# Side-chain replacements in an antibody against the ribonuclease P protein

On the bacterial ribonuclease P protein component, the antibody Fv studied here covers a surface formed by an N-terminal helix, the end of a central helix, neighbouring loops and part of the C-terminal tail. All structures and binding effects described are computed, not measured.

Target sequence: MFPMVHRLRHEKDVARVLKSKKGAFDSACGIKMTPNGLAISRFSVVVGKKVSKSAVVRNRIRRQYREIIRLRIPLLSTGYDVLFLTAKPALTLDYAQKEAGLLRTLRKAGLLTASHSANPALPKNPVV

Starting antibody: VH: QITLKESGPTLVKPTQTLTLTCTFSGFSLSSPGVMVSWIRQPPGKALEWLASIYWNNFKYNNPSLKSRLTVTKDTSKNQVVLTMTNMDPVDTATYYCARGYYSLERYWAADVWGQGTLVTVSS VL: DIQMTQSPSSLSTSVGDRVTITCRASQGVNNLLAWYQQKPGKAPKLLIYAASNLQSGVASRFSGSGSGTDFTFTISSLQPEDVATYFCQQALSYPITFGQGTKLEIK

Structure prediction before any mutation:
């Protein structure tokens, strides 16, 4: 789960992001985003019935994408509300394939800089 | 040892443009999560956040001053520059630059500050 | 904008006393609140981040609590070197905003 402050959960906020023209296309998991006026970014992963009729399958996909994002929240740009919109091709991807694809899509959206490695991590405190 | 130091003019006439330079050492503004901010404090008054610039070149300005503020960085020189146009006597304040490190444990908090520089706006 | 209101505006108390300062946000800020100490003629020093986390190198007599809109800063036993002005600061929303401060003096 995302930390509570990073959860995009109110229907009006989600609707506002859905109207946005900003983001990045991806066949398995696309991104829509809009400025939120906060000093933090908020995230939601959407896995609809069009992806799978099985709630168990949808929850597994949702957890996988959430974990990929959660590990990178400190590396992502601040001040955006972000929706991750999954599609049926996500069913055929394993975790590593979801990860590689999502990191590429985050870079395309401008939420992650191109100079970061595929699995960057911040130290607990910045070092010299 | 992380240090920041503000430099620039200490006396400015009304309508002039103020340019302040924050020179820092002991960290890199290219490191993920790092940000440098400008904060001012009029004599005897509360701190006022002016602007922040992040390692990924995202910039945020105080909306009450947005058209007057420009913040830029030069990572190779370890410098951040604040430009503030159309100075007025009410802008008289001590100007600080400060480092922050955005993380899931601390978020926006300014953990190392420069000593500050008093800028007086007077005829 | 989120307004930060501190109480009291000033406080005079004795060495060894427990000091309590409150901060109220005009809107919920979750736990995204910091406390600073500022001595005369000096830059602010970060004491507490994320409402309750002690910054490295800060004495354990300082603490913070609260979430949402109501926050408390406490000095468990006041020391002479704690004479300063104390500010809260919310970190949820731009513009970043600070409280007006609480001036703490020794009787």
């Amino acid at each position: 789960m995302f930390p509570m402050v990073h959860r995009l959960r109110h229907e009006k906020d989600v609707a506002r992001v859905l109207k946005s023209k900003k983001g990045a296309f991806d066949s398995a998991c696309g991104i829509k985003m809009t400025p939120n006026g906060l000093a933090i970014s908020r995230f939601s992963v959407v896995v609809g019935k069009k992806v799978s009729k099985s709630a168990v399958v949808r929850n597994r996909i949702r957890r996988q994408y959430r974990e990929i994002i959660r590990l990178r929240i400190p590396l992502l740009s601040t001040g955006y509300d972000v929706l991750f919109l999954t599609a049926k091709p996500a069913l055929t991807l394993d975790y590593a394939q979801k990860e590689a694809g999502l990191l590429r899509t985050l870079r395309k959206a401008g939420l992650l800089t191109a100079s970061h490695s595929a699995n960057p991590a911040l130290p607990k405190n910045p070092v010299v | 040892q992380i240090t920041l130091k503000e430099s620039g003019p200490t006396l400015v006439k009304p309508t002039q443009t103020l340019t302040l330079t924050c020179t820092f050492s002991g960290f890199s503004l290219s490191s993920p999560g790092v940000m440098v901010s400008w904060i001012r404090q009029p004599p005897g008054k509360a701190l006022e956040w002016l602007a922040s610039i992040y390692w990924n070149n995202f910039k945020y300005n105080n909306p009450s001053l947005k058209s007057r503020l420009t913040v830029t960085k030069d990572t190779s020189k370890n410098q951040v520059v604040l430009t503030m146009t159309n100075m007025d006597p009410v802008d008289t304040a001590t100007y600080y630059c400060a480092r922050g490190y955005y993380s899931l444990e601390r978020y926006w908090a300014a953990d190392v500050w420069g000593q500050g520089t008093l800028v007086t706006v007077s005829s | 904008d989120i307004q930060m209101t501190q109480s009291p505006s000033s406080l005079s108390t004795s060495v060894g006393d427990r000091v309590t300062i409150t901060c109220r946000a005009s809107q919920g800020v979750n736990n995204l609140l910091a406390w600073y100490q500022q001595k005369p003629g000096k830059a602010p020093k970060l004491l507490i981040y994320a409402a309750s986390n002690l910054q490295s190198g800060v004495a354990s007599r300082f603490s913070g609590s609260g979430s949402g809109t109501d926050f408390t800063f406490t000095i468990s036993s006041l020391q002479p070197e704690d004479v300063a002005t104390y500010f809260c600061q919310q970190a949820l929303s731009y513009p970043i905003t600070f409280g007006q401060g609480t001036k703490l003096e020794i009787k």

Antibody residues are marked HC (heavy chain) or LC (light chain) and numbered sequentially along each chain; unmarked residues belong to the target. Each mutant is compared with the parent, the best design so far.

## HC Tyr101 to Phe, LC Leu32 to Met, LC Tyr94 to Leu

These replacements are predicted to leave the antibody binding far less tightly. In the parent, HC Tyr101 hydrogen-bonds to the Pro123 backbone, LC Leu32 touches Ile40, and LC Tyr94 lies along Gly37 to Ala39. The mutant cannot be placed reliably, so the cause is unresolved.

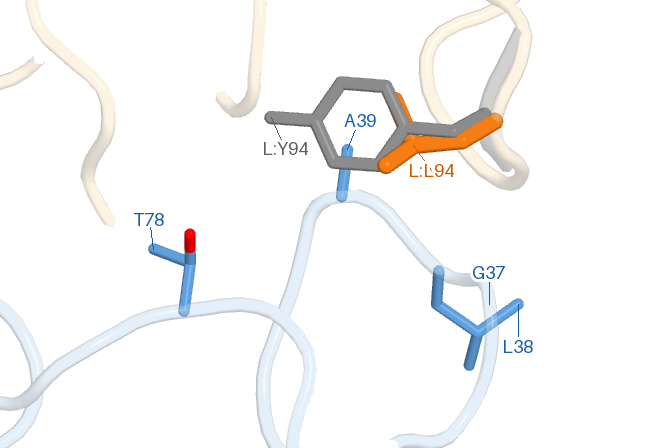
LC Tyr94 to Leu, overlaid on the parent's pose near Gly37, Leu38, Ala39 and Thr78, with the old side chain gray, the new orange and target residues blue. The close-ups each come from a single predicted structure, whose polar contacts are dashed; the text goes by what most predictions agree on, which may be fewer bonds.

## HC Glu105 to Trp

Predicted affinity with this tryptophan improves over the parent. Glutamate only grazes Lys124, whereas tryptophan hydrogen-bonds to that residue's backbone and rests against Asn125, plausibly offering the tail a broader surface. The mutant becomes the parent.

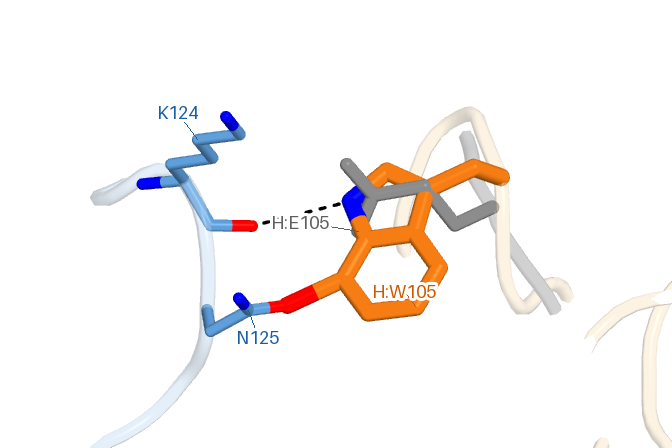
HC Glu105 to Trp beside Lys124 and Asn125.

## HC Gly33 to Phe, HC Asn56 to Phe, HC Trp105 to Asn

The modelled effect of this combination is an impairment. HC Phe33 gains Pro74, Leu75 and Pro123, but HC Phe56 trades a hydrogen bond to the Leu75 backbone for packing against Ser77 and Thr78. HC Asn105 scarcely reaches the tail, and HC Trp55 leaves Leu75 and His116. The losses apparently outweigh the added aromatic contacts.

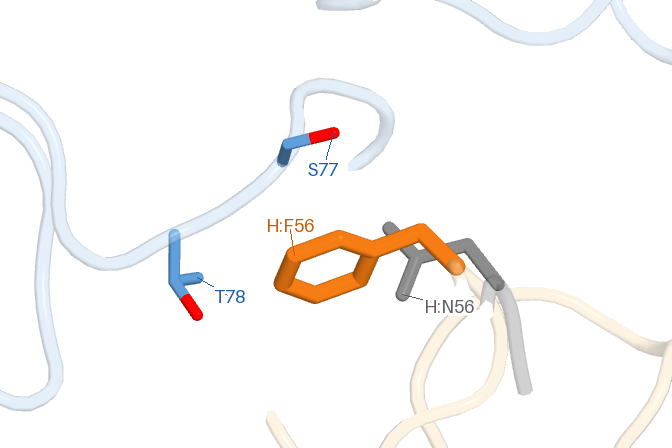
HC Asn56 to Phe near Ser77 and Thr78, with the parent overlaid on the mutant's pose.

## LC Leu92 to Tyr

This replacement is expected to loosen binding. Tyrosine keeps the backbone hydrogen bond with Ala39 and the contact with Ile40, while adding Val5 and Leu38. These contacts do not explain the decline.

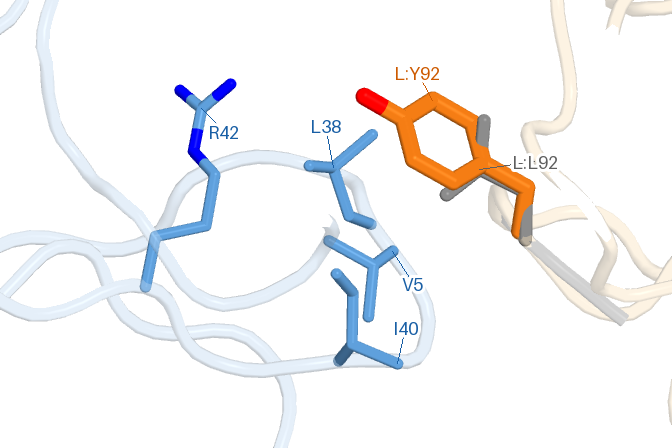
LC Leu92 to Tyr among Val5, Leu38, Ile40 and Arg42.

## HC Tyr101 to Gly, HC Tyr102 to Gln, LC Leu92 to Tyr

Computed affinity for this mutant declines from the parent. HC Tyr101 gives up Pro126 and a hydrogen bond to the Val127 backbone, and HC Tyr102 gives up Pro74 and Thr78, with neither successor making steady contact. LC Tyr92 adds Leu38, and the antibody shifts. Removing two adjacent rings may deprive the loop of support.

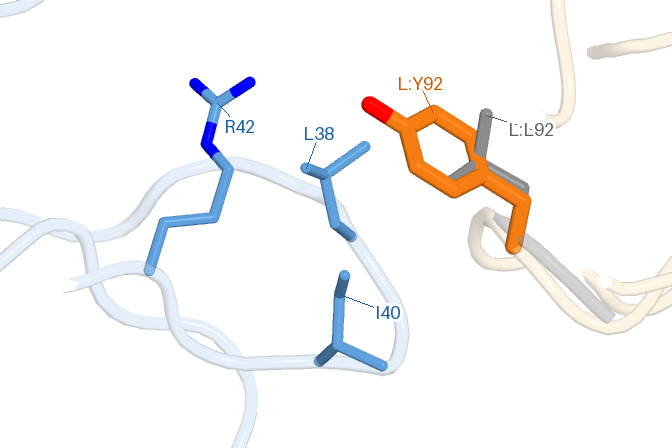
LC Leu92 to Tyr beside Leu38, Ile40 and Arg42.

## HC Gly33 to Ile, HC Tyr60 to Asp

For this pair, the prediction is a severe impairment. In the parent, HC Gly33 makes no lasting contact, while HC Tyr60 hydrogen-bonds to Ser77 and Thr78. Aspartate may be too short to do likewise, or isoleucine may crowd the interface, but no dependable complex emerges to distinguish these explanations.

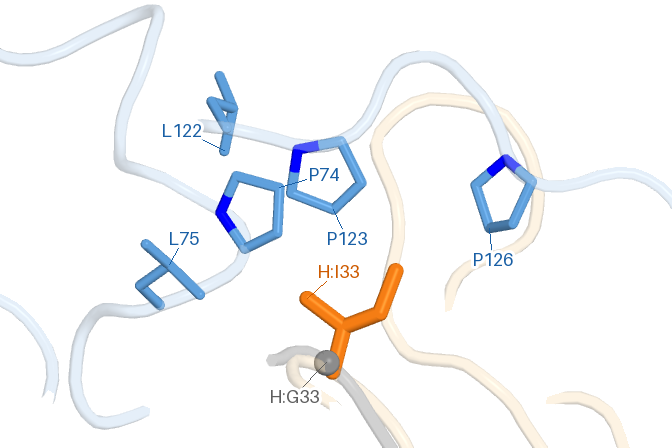
HC Gly33 to Ile near Pro74, Leu75, Leu122, Pro123 and Pro126.

## HC Trp105 to Tyr, HC Tyr107 to Val, LC Ile96 to His

Together, these replacements are predicted to make binding much weaker. The parent's HC Trp105 holds the tail, HC Tyr107 contacts Val5, His6 and Ile40, and LC Ile96 brushes Ala39. The mutant's position is uncertain, and no single replacement can be blamed.

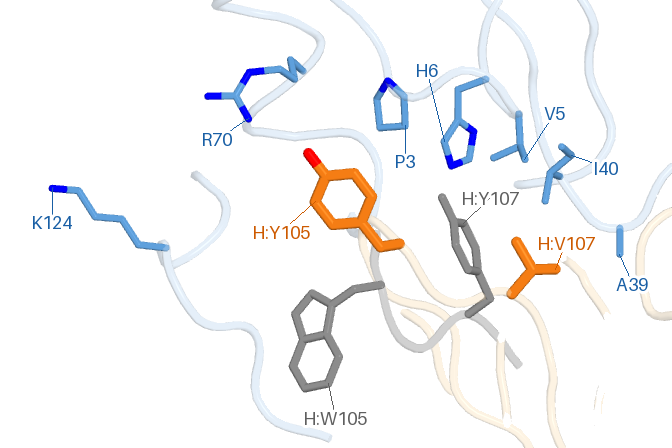
HC Tyr107 to Val and HC Trp105 to Tyr, with Val5, His6, Ile40 and Lys124.

## HC Arg99 to Lys

Modelled affinity with lysine falls below the parent's. Arginine only skims Val127 and Val128, and lysine makes no steady contact. Since the charge is preserved and little contact is lost, arginine may instead help shape its own loop.

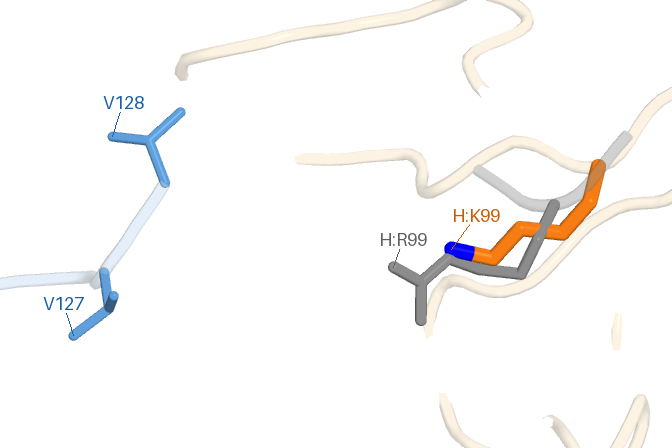
HC Arg99 to Lys near Val127 and Val128.

## HC Tyr107 to Phe

The computed effect of this replacement is a large impairment. Tyrosine lies against Val5, His6 and Ile40 and hydrogen-bonds to His6; with phenylalanine, no trustworthy arrangement is found. Only the hydroxyl differs, suggesting that a ring in this position needs its polar tip.

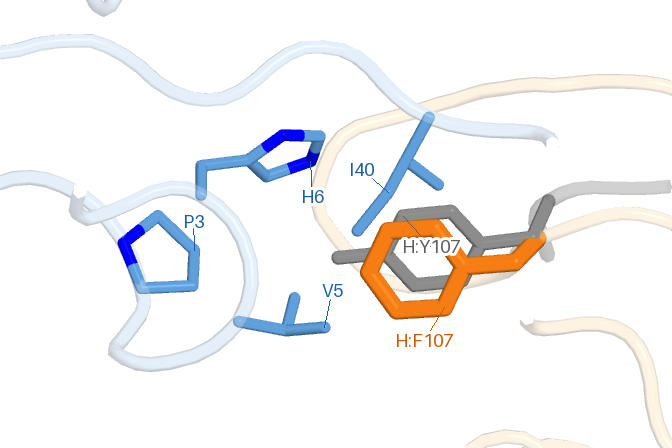
HC Tyr107 to Phe beside Pro3, Val5, His6 and Ile40.

## HC Phe58 to Gln, LC Tyr94 to Leu

This pair is expected to leave the antibody binding more tightly. HC Gln58 keeps Ser77 and exchanges packing against Leu111 and Thr113 for hydrogen bonds to the backbone and side chain of Thr78, as suits an amide facing a polar loop. LC Leu94 retains Leu38 and Ala39, loses tyrosine's bond to Thr78 and pairs its backbone with Gly37.

Elsewhere, HC Tyr54 gains Thr78 and HC Trp108 gains Ala39, while HC Leu104 leaves Pro74. Both replacements enter the parent, their contributions unseparated.

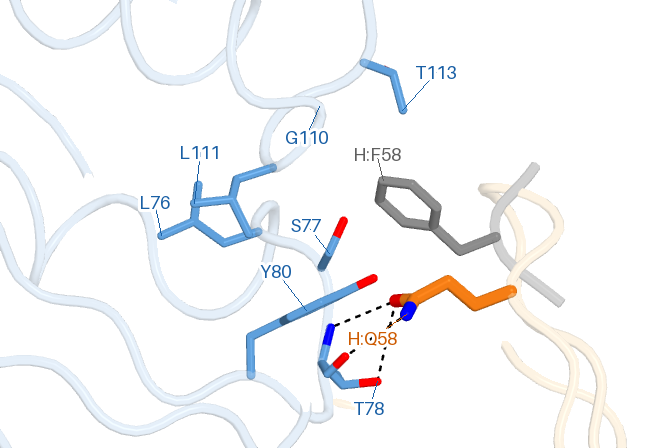
HC Phe58 to Gln among Ser77, Thr78, Tyr80, Leu111 and Thr113.

## HC Tyr54 to His, HC Tyr107 to Val

Predicted affinity for this mutant shows little departure from the parent, which is retained. HC His54 has only marginal contact with Thr78, and HC Val107 keeps Ile40 but loses Val5 and His6. The contacts do not explain this tolerance, but the His6 hydrogen bond appears dispensable in this setting.

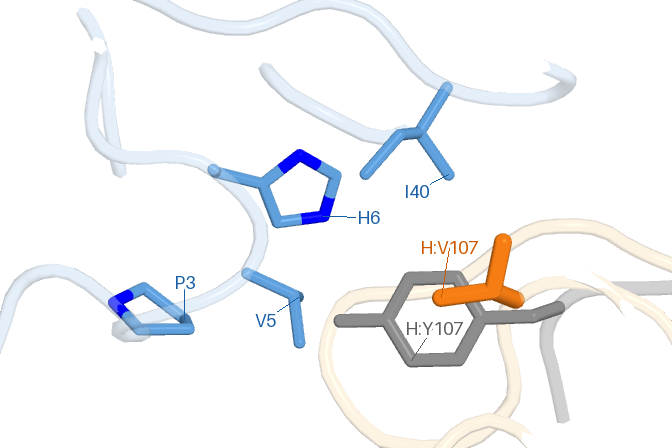
HC Tyr107 to Val beside Pro3, Val5, His6 and Ile40.

## HC Tyr54 to Ala

The prediction for this truncation is an impairment. Tyrosine rests on Thr78, which alanine does not steadily reach. Because histidine is tolerated in the preceding pair with little contact, a ring here may also support neighbouring antibody residues.

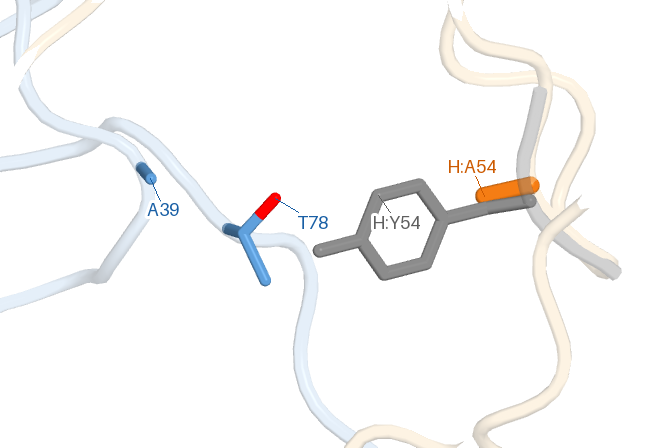
HC Tyr54 to Ala near Ala39 and Thr78.

## HC Tyr101 to Met

Methionine is expected to leave binding about as tight as before. Tyrosine's contact with Pro126 disappears without a substitute, suggesting that it contributes little at this stage. The parent keeps tyrosine.

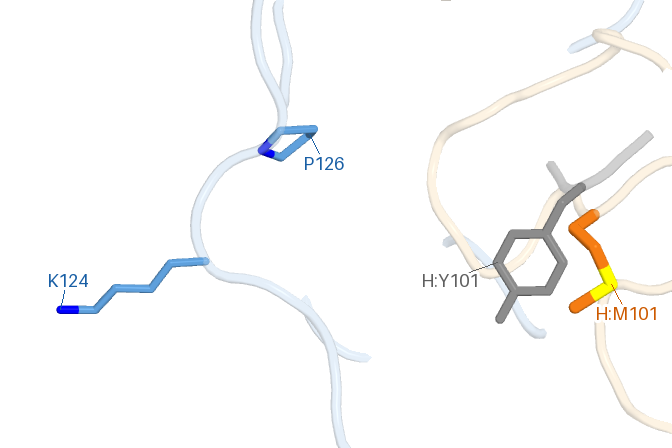
HC Tyr101 to Met near Lys124 and Pro126.

## HC Gln58 to His, LC Leu32 to Ile, LC Leu92 to Ile

Computed affinity for this combination declines steeply from the parent. There, HC Gln58 bonds to Thr78, and the two leucines together cover Val5, Leu38 and Ile40. Histidine may miss the amide's bonds, and isoleucine's branching near the backbone may fit poorly, but without a reliable structure both ideas remain conjecture.

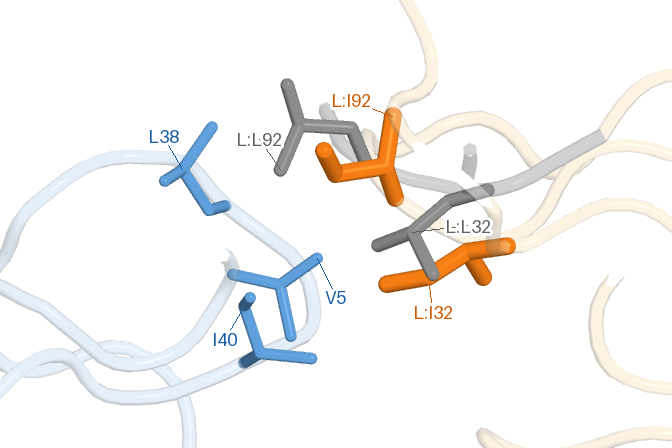
LC Leu92 to Ile and LC Leu32 to Ile beside Val5, Leu38 and Ile40.

## HC Tyr102 to Gln, LC Asn30 to Trp, LC Leu92 to Tyr

The modelled effect of these replacements is an improvement, and all are kept. LC Trp30 extends asparagine's contact with Val5 to Met4. LC Tyr92 adds Val5 while preserving Leu38, Ile40 and the Ala39 backbone bond. HC Gln102 largely releases Pro74 and Thr78, and HC Tyr54 and HC Trp108 lose Thr78 and Ala39, respectively.

Wider coverage of the hydrophobic patch plausibly outweighs these losses. LC Tyr92 alone is unfavourable in an earlier parent, so the gain can be assigned only to the combination.

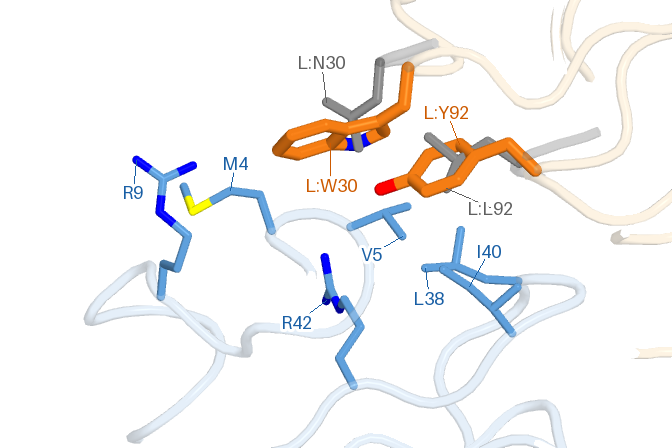
LC Leu92 to Tyr and LC Asn30 to Trp around Met4, Val5, Leu38 and Ile40.

## The resulting design and the target's preferences

The best design carries HC Gln58, HC Gln102, HC Trp105, LC Trp30, LC Tyr92 and LC Leu94, and is predicted to bind far better than the starting antibody.

Final sequence: VH: QITLKESGPTLVKPTQTLTLTCTFSGFSLSSPGVMVSWIRQPPGKALEWLASIYWNNQKYNNPSLKSRLTVTKDTSKNQVVLTMTNMDPVDTATYYCARGYQSLWRYWAADVWGQGTLVTVSS VL: DIQMTQSPSSLSTSVGDRVTITCRASQGVWNLLAWYQQKPGKAPKLLIYAASNLQSGVASRFSGSGSGTDFTFTISSLQPEDVATYFCQQAYSLPITFGQGTKLEIK

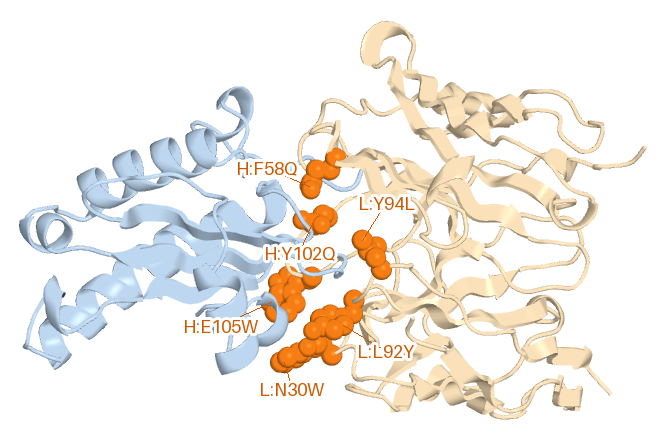
The whole final complex, with the target pale blue, the antibody pale orange and side chains that differ from the start as orange spheres.

The predictions favour hydrophobic cover over Met4, Val5, Leu38 and Ile40, supplied by aromatics at LC 30 and LC 92 together and leucines at LC 32 and LC 94. Backbone hydrogen bonds from LC 92 and LC 94 hold Ala39 and Gly37. Thr78 suits polar partners, HC Gln58 and HC Tyr60, while Ile73 to Leu75 take nonpolar packing from HC Pro32, HC Trp55 and HC Leu104.

They also favour tyrosine at HC 107 against His6, arginine at HC 99 and a ring at HC 54. Tryptophan is preferred to glutamate at HC 105, although it is not among the final design's main contacts. The replacements to avoid are phenylalanine at HC 107, lysine at HC 99 and alanine at HC 54; on this surface, even a chemically conservative change can carry a large predicted cost.